Biochemist: How can a nanobody grip a site that mixes greasy side chains with charged glutamates? The target is a DUF2226 domain-containing protein from Stygiolobus.

Target sequence: MVELKNDERIFRFVMKFIELREKLGDNLIKVTLEENKNEIVVYVRDKVDFTIDSVKFKSIKEELKEKLTQINGVRKVIFEENKVKVFVDKIYPELFETVSVTVYEIGKEFGEEIEWEIEEIT

Starting nanobody: EVQLVESGGGLVQTGDSLRLSCAASGSTGRFKEMAWFRQAPGKQRELVARVKSDGGTSYADFAKVRFTISRDTAKQTVYLQMSSLRPEDTAVYYCAVVHGYRLYWGQGTQVTVSS

Backbone model:
Amino acid sequence: MVELKNDERIFRFVMKFIELREKLGDNLIKVTLEENKNEIVVYVRDKVDFTIDSVKFKSIKEELKEKLTQINGVRKVIFEENKVKVFVDKIYPELFETVSVTVYEIGKEFGEEIEWEIEEIT
Amino acid sequence: EVQLVESGGGLVQTGDSLRLSCAASGSTGRFKEMAWFRQAPGKQRELVARVKSDGGTSYADFAKVRFTISRDTAKQTVYLQMSSLRPEDTAVYYCAVVHGYRLYWGQGTQVTVSS
């Protein structure tokens, strides 16, 4: 049966989590196993400059920047200490809602409530 | 469910003042942001003014001098004081609130400014 192998994999995952928590500190948000169990996904605030075999990093700030800048009308995304500021050409309903939903969906993926503001570029 | 009820619209003359009110209900939490938008015939709905949970305000350029947004947090009510009204201010004015991840809208109140 696979139960002994599952316990060994769980133990190795816990040990990896402890190492990652020590290495990343406050940058670490969570760690998950992919469905195929070939890959560990490490969720962080800021992107990292290193790689680890069989580990994929996802950065909440990089995801926010990538997804928000793809929205038509968004010109700039700035990260402040505890919020993301989204600068747009003009605030109108459809843009406001698209930004809001985008931030919510990323927050849901990372397990984080994201503070955000929208501002018109002047 | 969040419900918004606007009031205070009507027919006025150029130079008059109006005060719009919007009462928000249906939520136990604080609204992150409350705002007024307007839509003139044939145009897109545009932001007039907004007030954030920290009390900060911002205004569209056309509103900065003549309009004042305020909120009564205890009543969950937002106001728009409009002064020196002009015919180009004729529009349906919509209240909007941000709660959670959603933007909620009232049904609007008509403001008509005659010359």

Structural biologist: It has to cover nonpolar surface without stranding those charges away from water or a partner. Nothing here is assayed: structures and binding effects alike are a model's predictions. Numbering runs sequentially along each chain, not by an antibody scheme, and every substitution is in the binder.

Biochemist: With R50P, in CDR2, is binding tightened or loosened?

Structural biologist: Loosened, by the look of the prediction. Neither the start nor this variant settles convincingly on the target, so contacts offer no explanation. Proline removes a positive charge and a backbone hydrogen-bond donor.

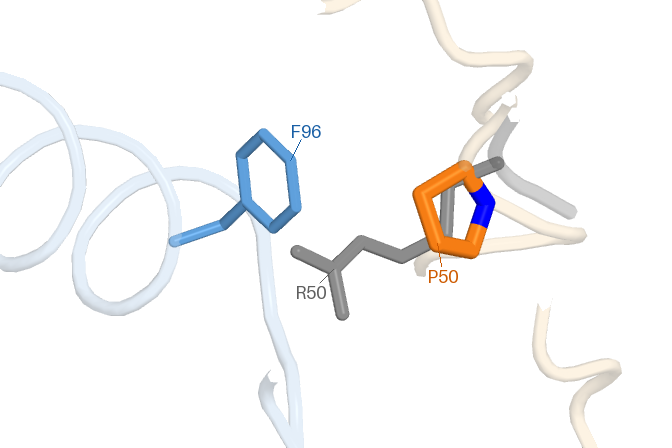
R50P near target Phe96, with the old binder laid onto the new pose; old side chains are gray, new ones orange and target residues blue. Only one of the repeated predictions is pictured each time, with dashes for its possible hydrogen bonds; the text counts only contacts that most of the models share.

Biochemist: Is K32H+G100M, in CDR1 and CDR3, an upgrade over the start?

Structural biologist: No, a predicted downgrade. A lysine becomes a mostly neutral ring and a flexible glycine gains a greasy side chain. Docking stays uncertain, and neither can be blamed alone.

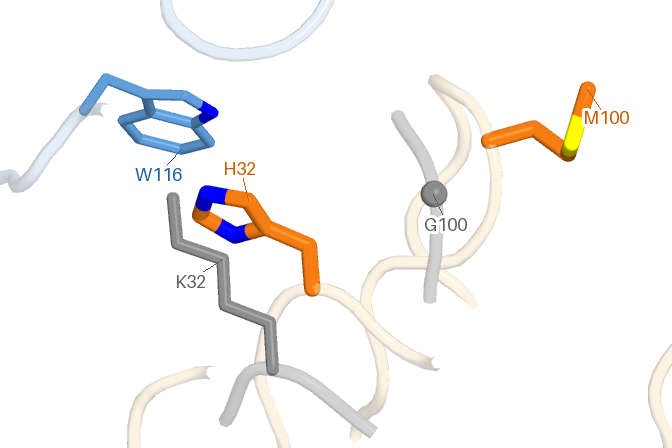
K32H+G100M, with target Trp116.

Biochemist: Is E33D, in CDR1, predicted to be an improvement?

Structural biologist: No, roughly equal. The acid is one carbon shorter but keeps its charge, and the binder still has no dependable placement.

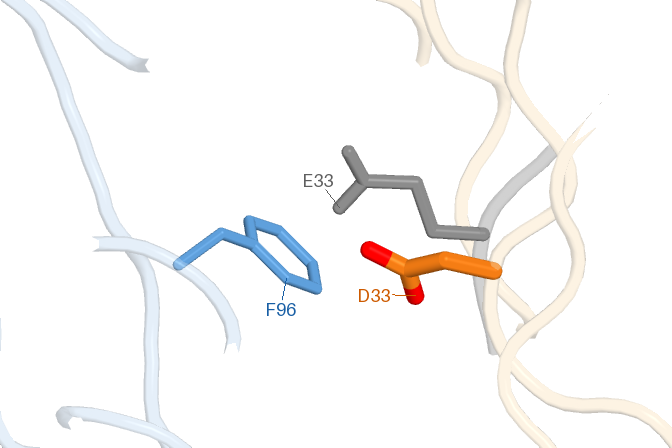
E33D, with target Phe96.

Biochemist: Does Y101V+L103N, in CDR3, tighten or loosen binding?

Structural biologist: It is predicted to loosen it. The loop gives up an aromatic ring and trades leucine for a polar amide. Losing nonpolar surface may matter, but there are no trustworthy contacts to confirm that.

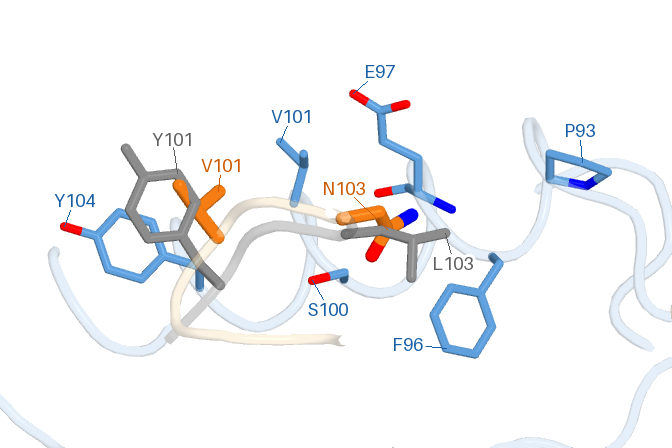
Y101V+L103N, with target Pro93, Phe96, Glu97, Ser100, Val101 and Tyr104.

Biochemist: Is R102S, also in CDR3, an upgrade?

Structural biologist: No, a sideways move in the model. A long, positive side chain becomes small and neutral, but an unsettled binder reveals little about what this position could do.

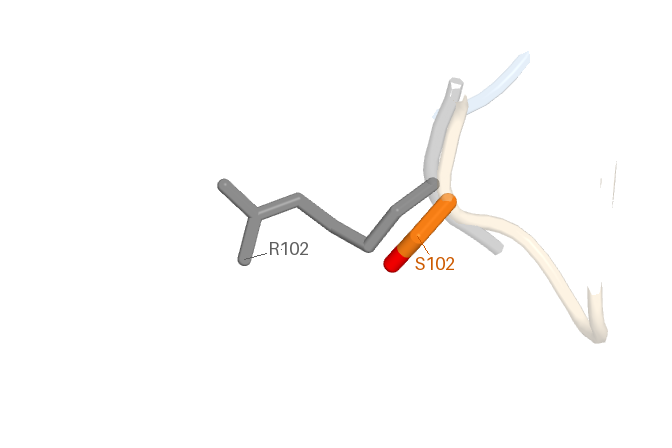
R102S, with no target residue close enough to draw.

Biochemist: Is R50L+R102F expected to improve on the start?

Structural biologist: No, a step backward. Two arginines turn hydrophobic, yet no reliable binding arrangement emerges. Their separate effects are unknown.

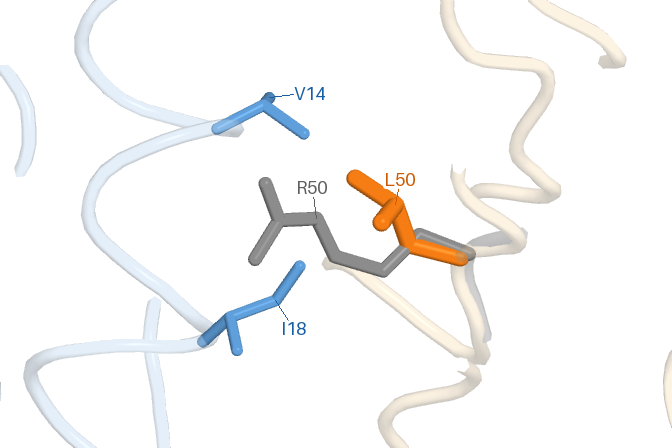
R50L with target Val14 and Ile18, the old binder laid onto the new pose.

Biochemist: With L103K, is binding tighter or looser?

Structural biologist: Looser, the model suggests. Docking remains unresolved. As with asparagine, a polar group replaces leucine, which hints that this CDR3 position prefers hydrocarbon.

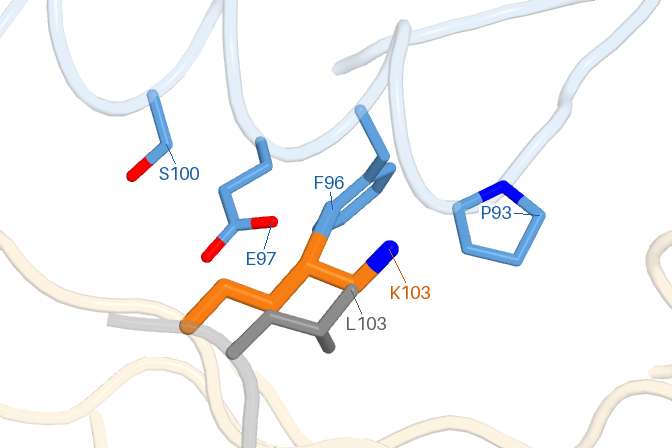
L103K, with target Pro93, Phe96, Glu97 and Ser100.

Biochemist: Is R50E+L103F an upgrade?

Structural biologist: No, it computes as a downgrade. One substitution reverses a charge and the other adds aromatic bulk. With the placement still in doubt, either could be responsible.

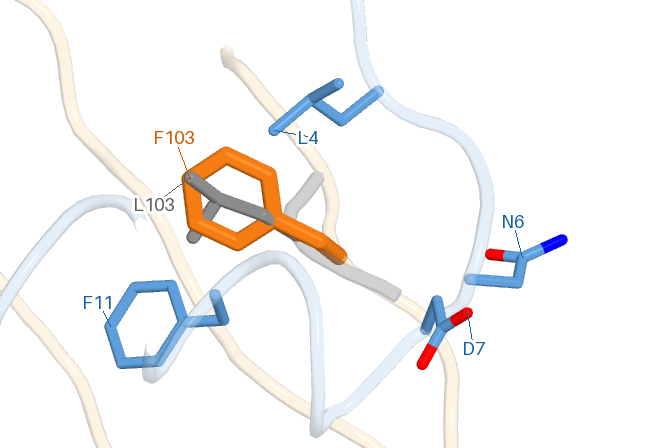
L103F with target Leu4, Asn6, Asp7 and Phe11, the old binder laid onto the new pose.

Biochemist: Is H99Y+Y101P, in CDR3, predicted to be an improvement?

Structural biologist: Yes, an improvement, and it becomes the best design so far. The binder now has a defined pose. Its Pro101 rests against target Val101 and Tyr104, and its backbone hydrogen-bonds to target Ser100. Proline may stiffen the loop while presenting a compact nonpolar ring to that helix. Binder Tyr99 makes no lasting target contact, but it could shape the loop, so the credit belongs to the pair.

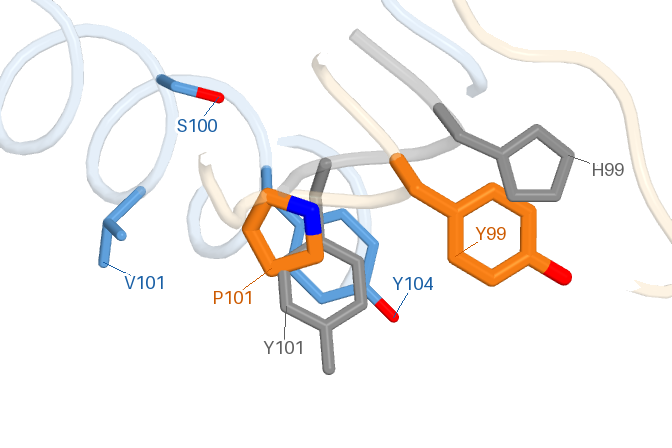
H99Y+Y101P, with target Ser100, Val101 and Tyr104.

Biochemist: Building on that, does S53V+R102K tighten or loosen binding?

Structural biologist: It appears to loosen it, by the prediction. Binder Ser53, in CDR2, only grazes target Glu115, and binder Arg102 only grazes target Glu97. With valine and lysine the pose becomes uncertain, and such faint contacts do not explain why.

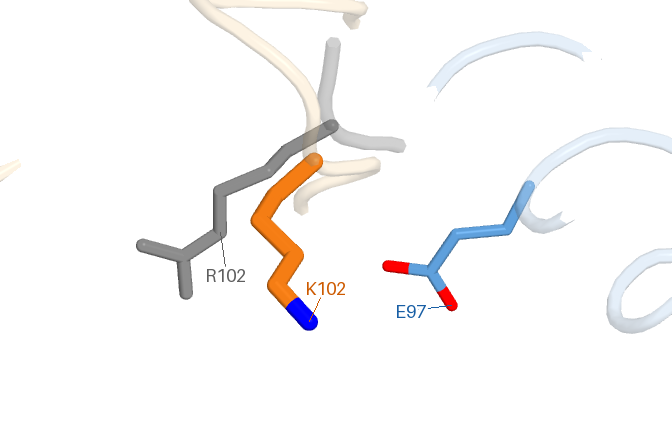
R102K, with target Glu97.

Biochemist: Is P101I an upgrade over the best design so far?

Structural biologist: No, a modelled downgrade. Proline's fit against target Ser100, Val101 and Tyr104 gives way to uncertain docking. Isoleucine is hydrophobic too, so I infer that proline's shape or backbone restraint matters beyond greasiness.

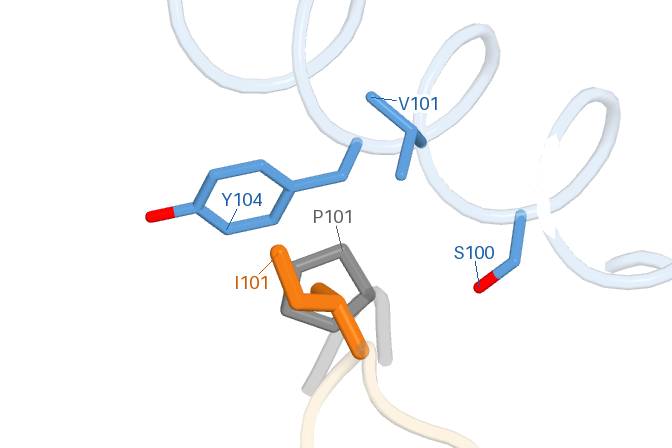
P101I, with target Ser100, Val101 and Tyr104.

Biochemist: Is E33D+P101H predicted to improve matters?

Structural biologist: No, a step backward. Binder Glu33 lies against target Phe96 and binder Pro101 against the same helix; with both replaced, no clear pose remains. Losing proline is a plausible cause, though the shorter acid could also matter in this background.

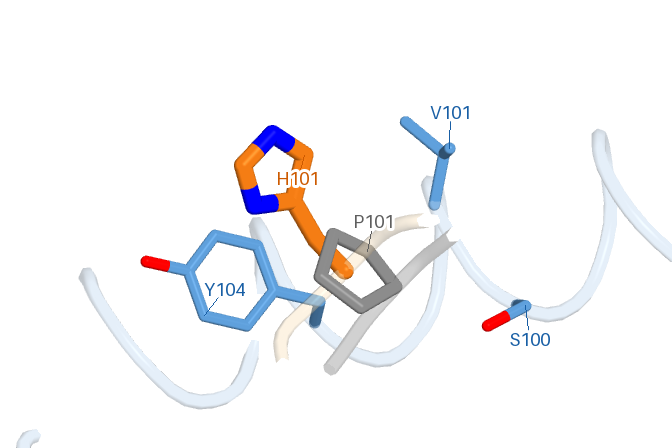
P101H, with target Ser100, Val101 and Tyr104.

Biochemist: With R102G, is the grip tightened or loosened?

Structural biologist: Loosened, as modelled. Arginine's light touch on target Glu97 gives way to an unsettled complex. Glycine may cost both attraction to that acid and some loop rigidity.

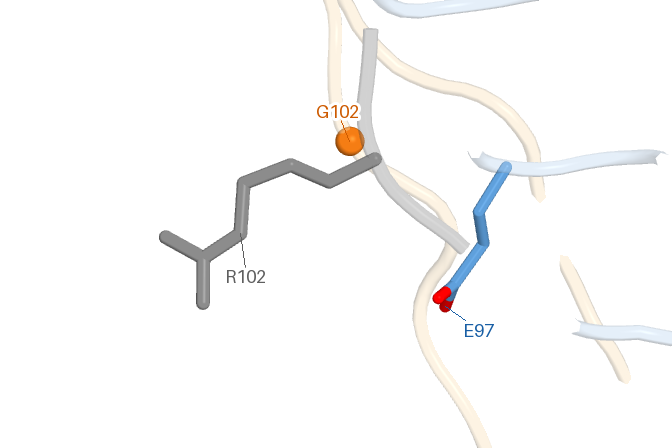
R102G, with target Glu97.

Biochemist: Is G100M by itself an upgrade?

Structural biologist: Yes, a predicted upgrade, and we carry it forward. Binder Gly100 merely brushes target Ser100, whereas methionine reaches target Tyr104 and Trp116. Its flexible, sulfur-containing chain suits those aromatic rings, probably covering surface that glycine leaves open. It fared differently alongside K32H, perhaps because of that partner, or because the loop then lacked Tyr99 and Pro101.

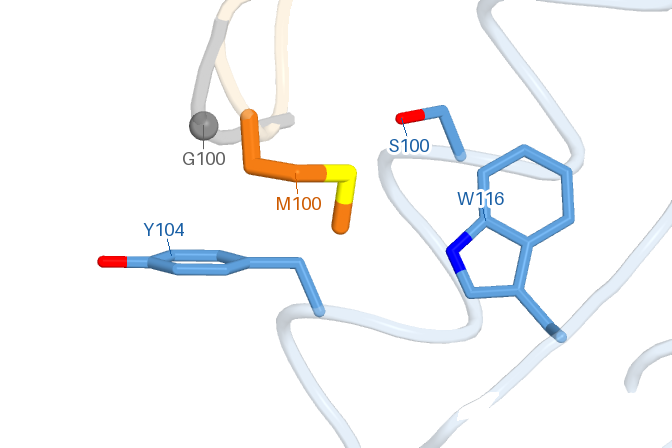
G100M, with target Ser100, Tyr104 and Trp116.

Biochemist: Is R102M expected to improve on that design?

Structural biologist: No, a step backward. With Met100 in place, binder Arg102 forms a salt bridge to target Glu97, while methionine hardly reaches that acid. Charge probably matters now that the loop is seated, which could explain why serine made little difference in the unsettled start.

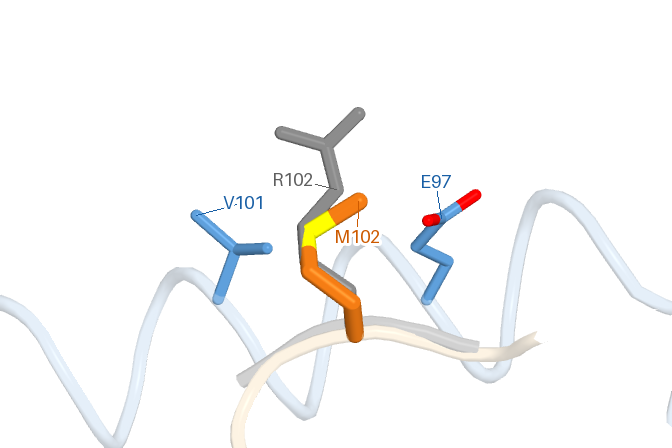
R102M, with target Glu97 and Val101.

Biochemist: Does E33L tighten or loosen binding?

Structural biologist: It loosens it greatly, according to the prediction. Binder Glu33 sits against target Phe96, so leucine might seem a natural match, yet the pose is no longer dependable. That contact does not explain so large a loss; the acid may support the binder's own structure.

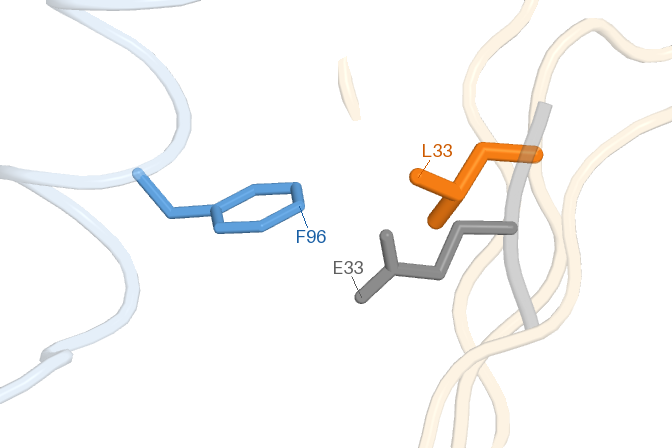
E33L, with target Phe96.

Biochemist: Is K52R, in CDR2, an upgrade?

Structural biologist: No, a predicted downgrade. Both lysine and arginine form a salt bridge with target Glu117, so the contacts leave the difference unexplained. The broader arginine tip may simply fit less well.

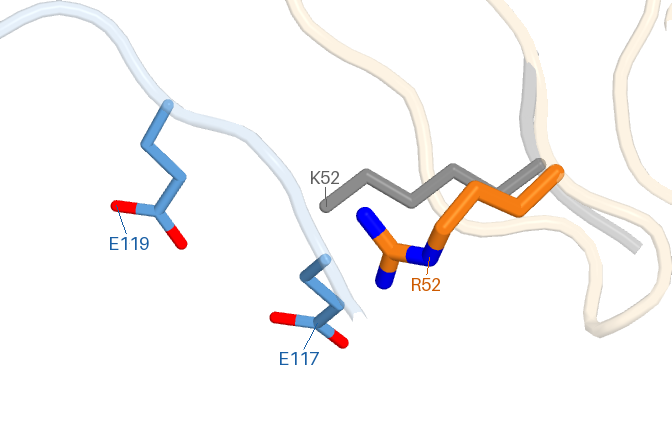
K52R, with target Glu117 and Glu119.

Biochemist: Is V98L, in CDR3, predicted to be an improvement?

Structural biologist: Yes, a large improvement, and it is kept. Valine contacts target Phe96, while leucine keeps that contact and also reaches target Trp116. The extra carbon probably fills space between the aromatic side chains, spanning helix and strand. Binder Glu33 loses its contact with Phe96, so that touch seems dispensable.

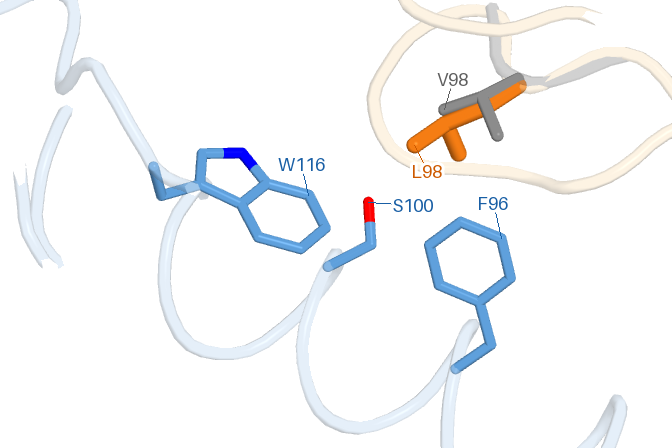
V98L, with target Phe96, Ser100 and Trp116.

Biochemist: Which design is best overall?

Structural biologist: The one carrying V98L+H99Y+G100M+Y101P. Its predicted binding is far better than the start's, and its interface is modelled with confidence.

Final nanobody: EVQLVESGGGLVQTGDSLRLSCAASGSTGRFKEMAWFRQAPGKQRELVARVKSDGGTSYADFAKVRFTISRDTAKQTVYLQMSSLRPEDTAVYYCAVLYMPRLYWGQGTQVTVSS

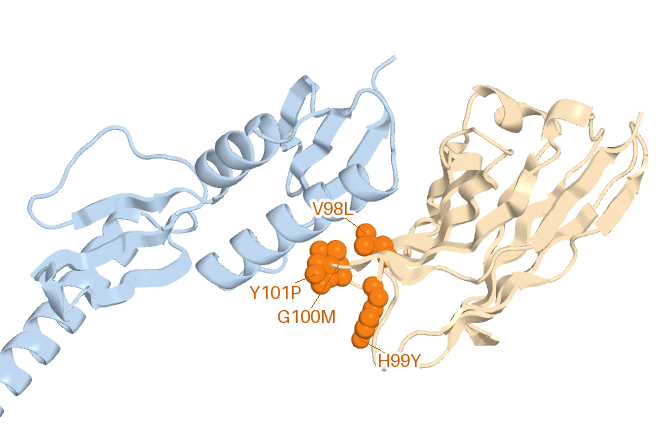
The whole final complex, with the target pale blue, the binder pale orange and side chains that differ from the start as orange spheres.

Biochemist: So what does this target want from a binder?

Structural biologist: The predictions favor a shaped, largely nonpolar CDR3. Binder Leu98 spans target Phe96 and Trp116, Met100 covers target Tyr104 and Trp116, and Pro101 fits target Val101 and Tyr104 while its backbone bonds to target Ser100. Binder Leu103 lies against target Pro93 and Phe96, with a backbone hydrogen bond to target Glu97. The framework helps too, though no variant tests it: Phe37, Arg45 and Trp105 meet target Pro93, and Leu47 meets target Ile91.

Around that core, they favor positive side chains. Binder Arg102 pairs with target Glu97, Lys52 with target Glu117, and Arg50 with target Glu119. Arg50 also lies against target Ile91 and Ile118 and hydrogen-bonds to the latter's backbone, while binder Lys32 leans on target Trp116 and bonds to its backbone.

They argue against replacing binder Pro101, removing the charge at 102 once the loop is seated, or putting leucine at 33. More tentatively, since the evidence comes from poorly docked designs, avoid proline at 50 and polar residues at 103. Even a swap that keeps its salt bridge, like K52R, can cost predicted binding.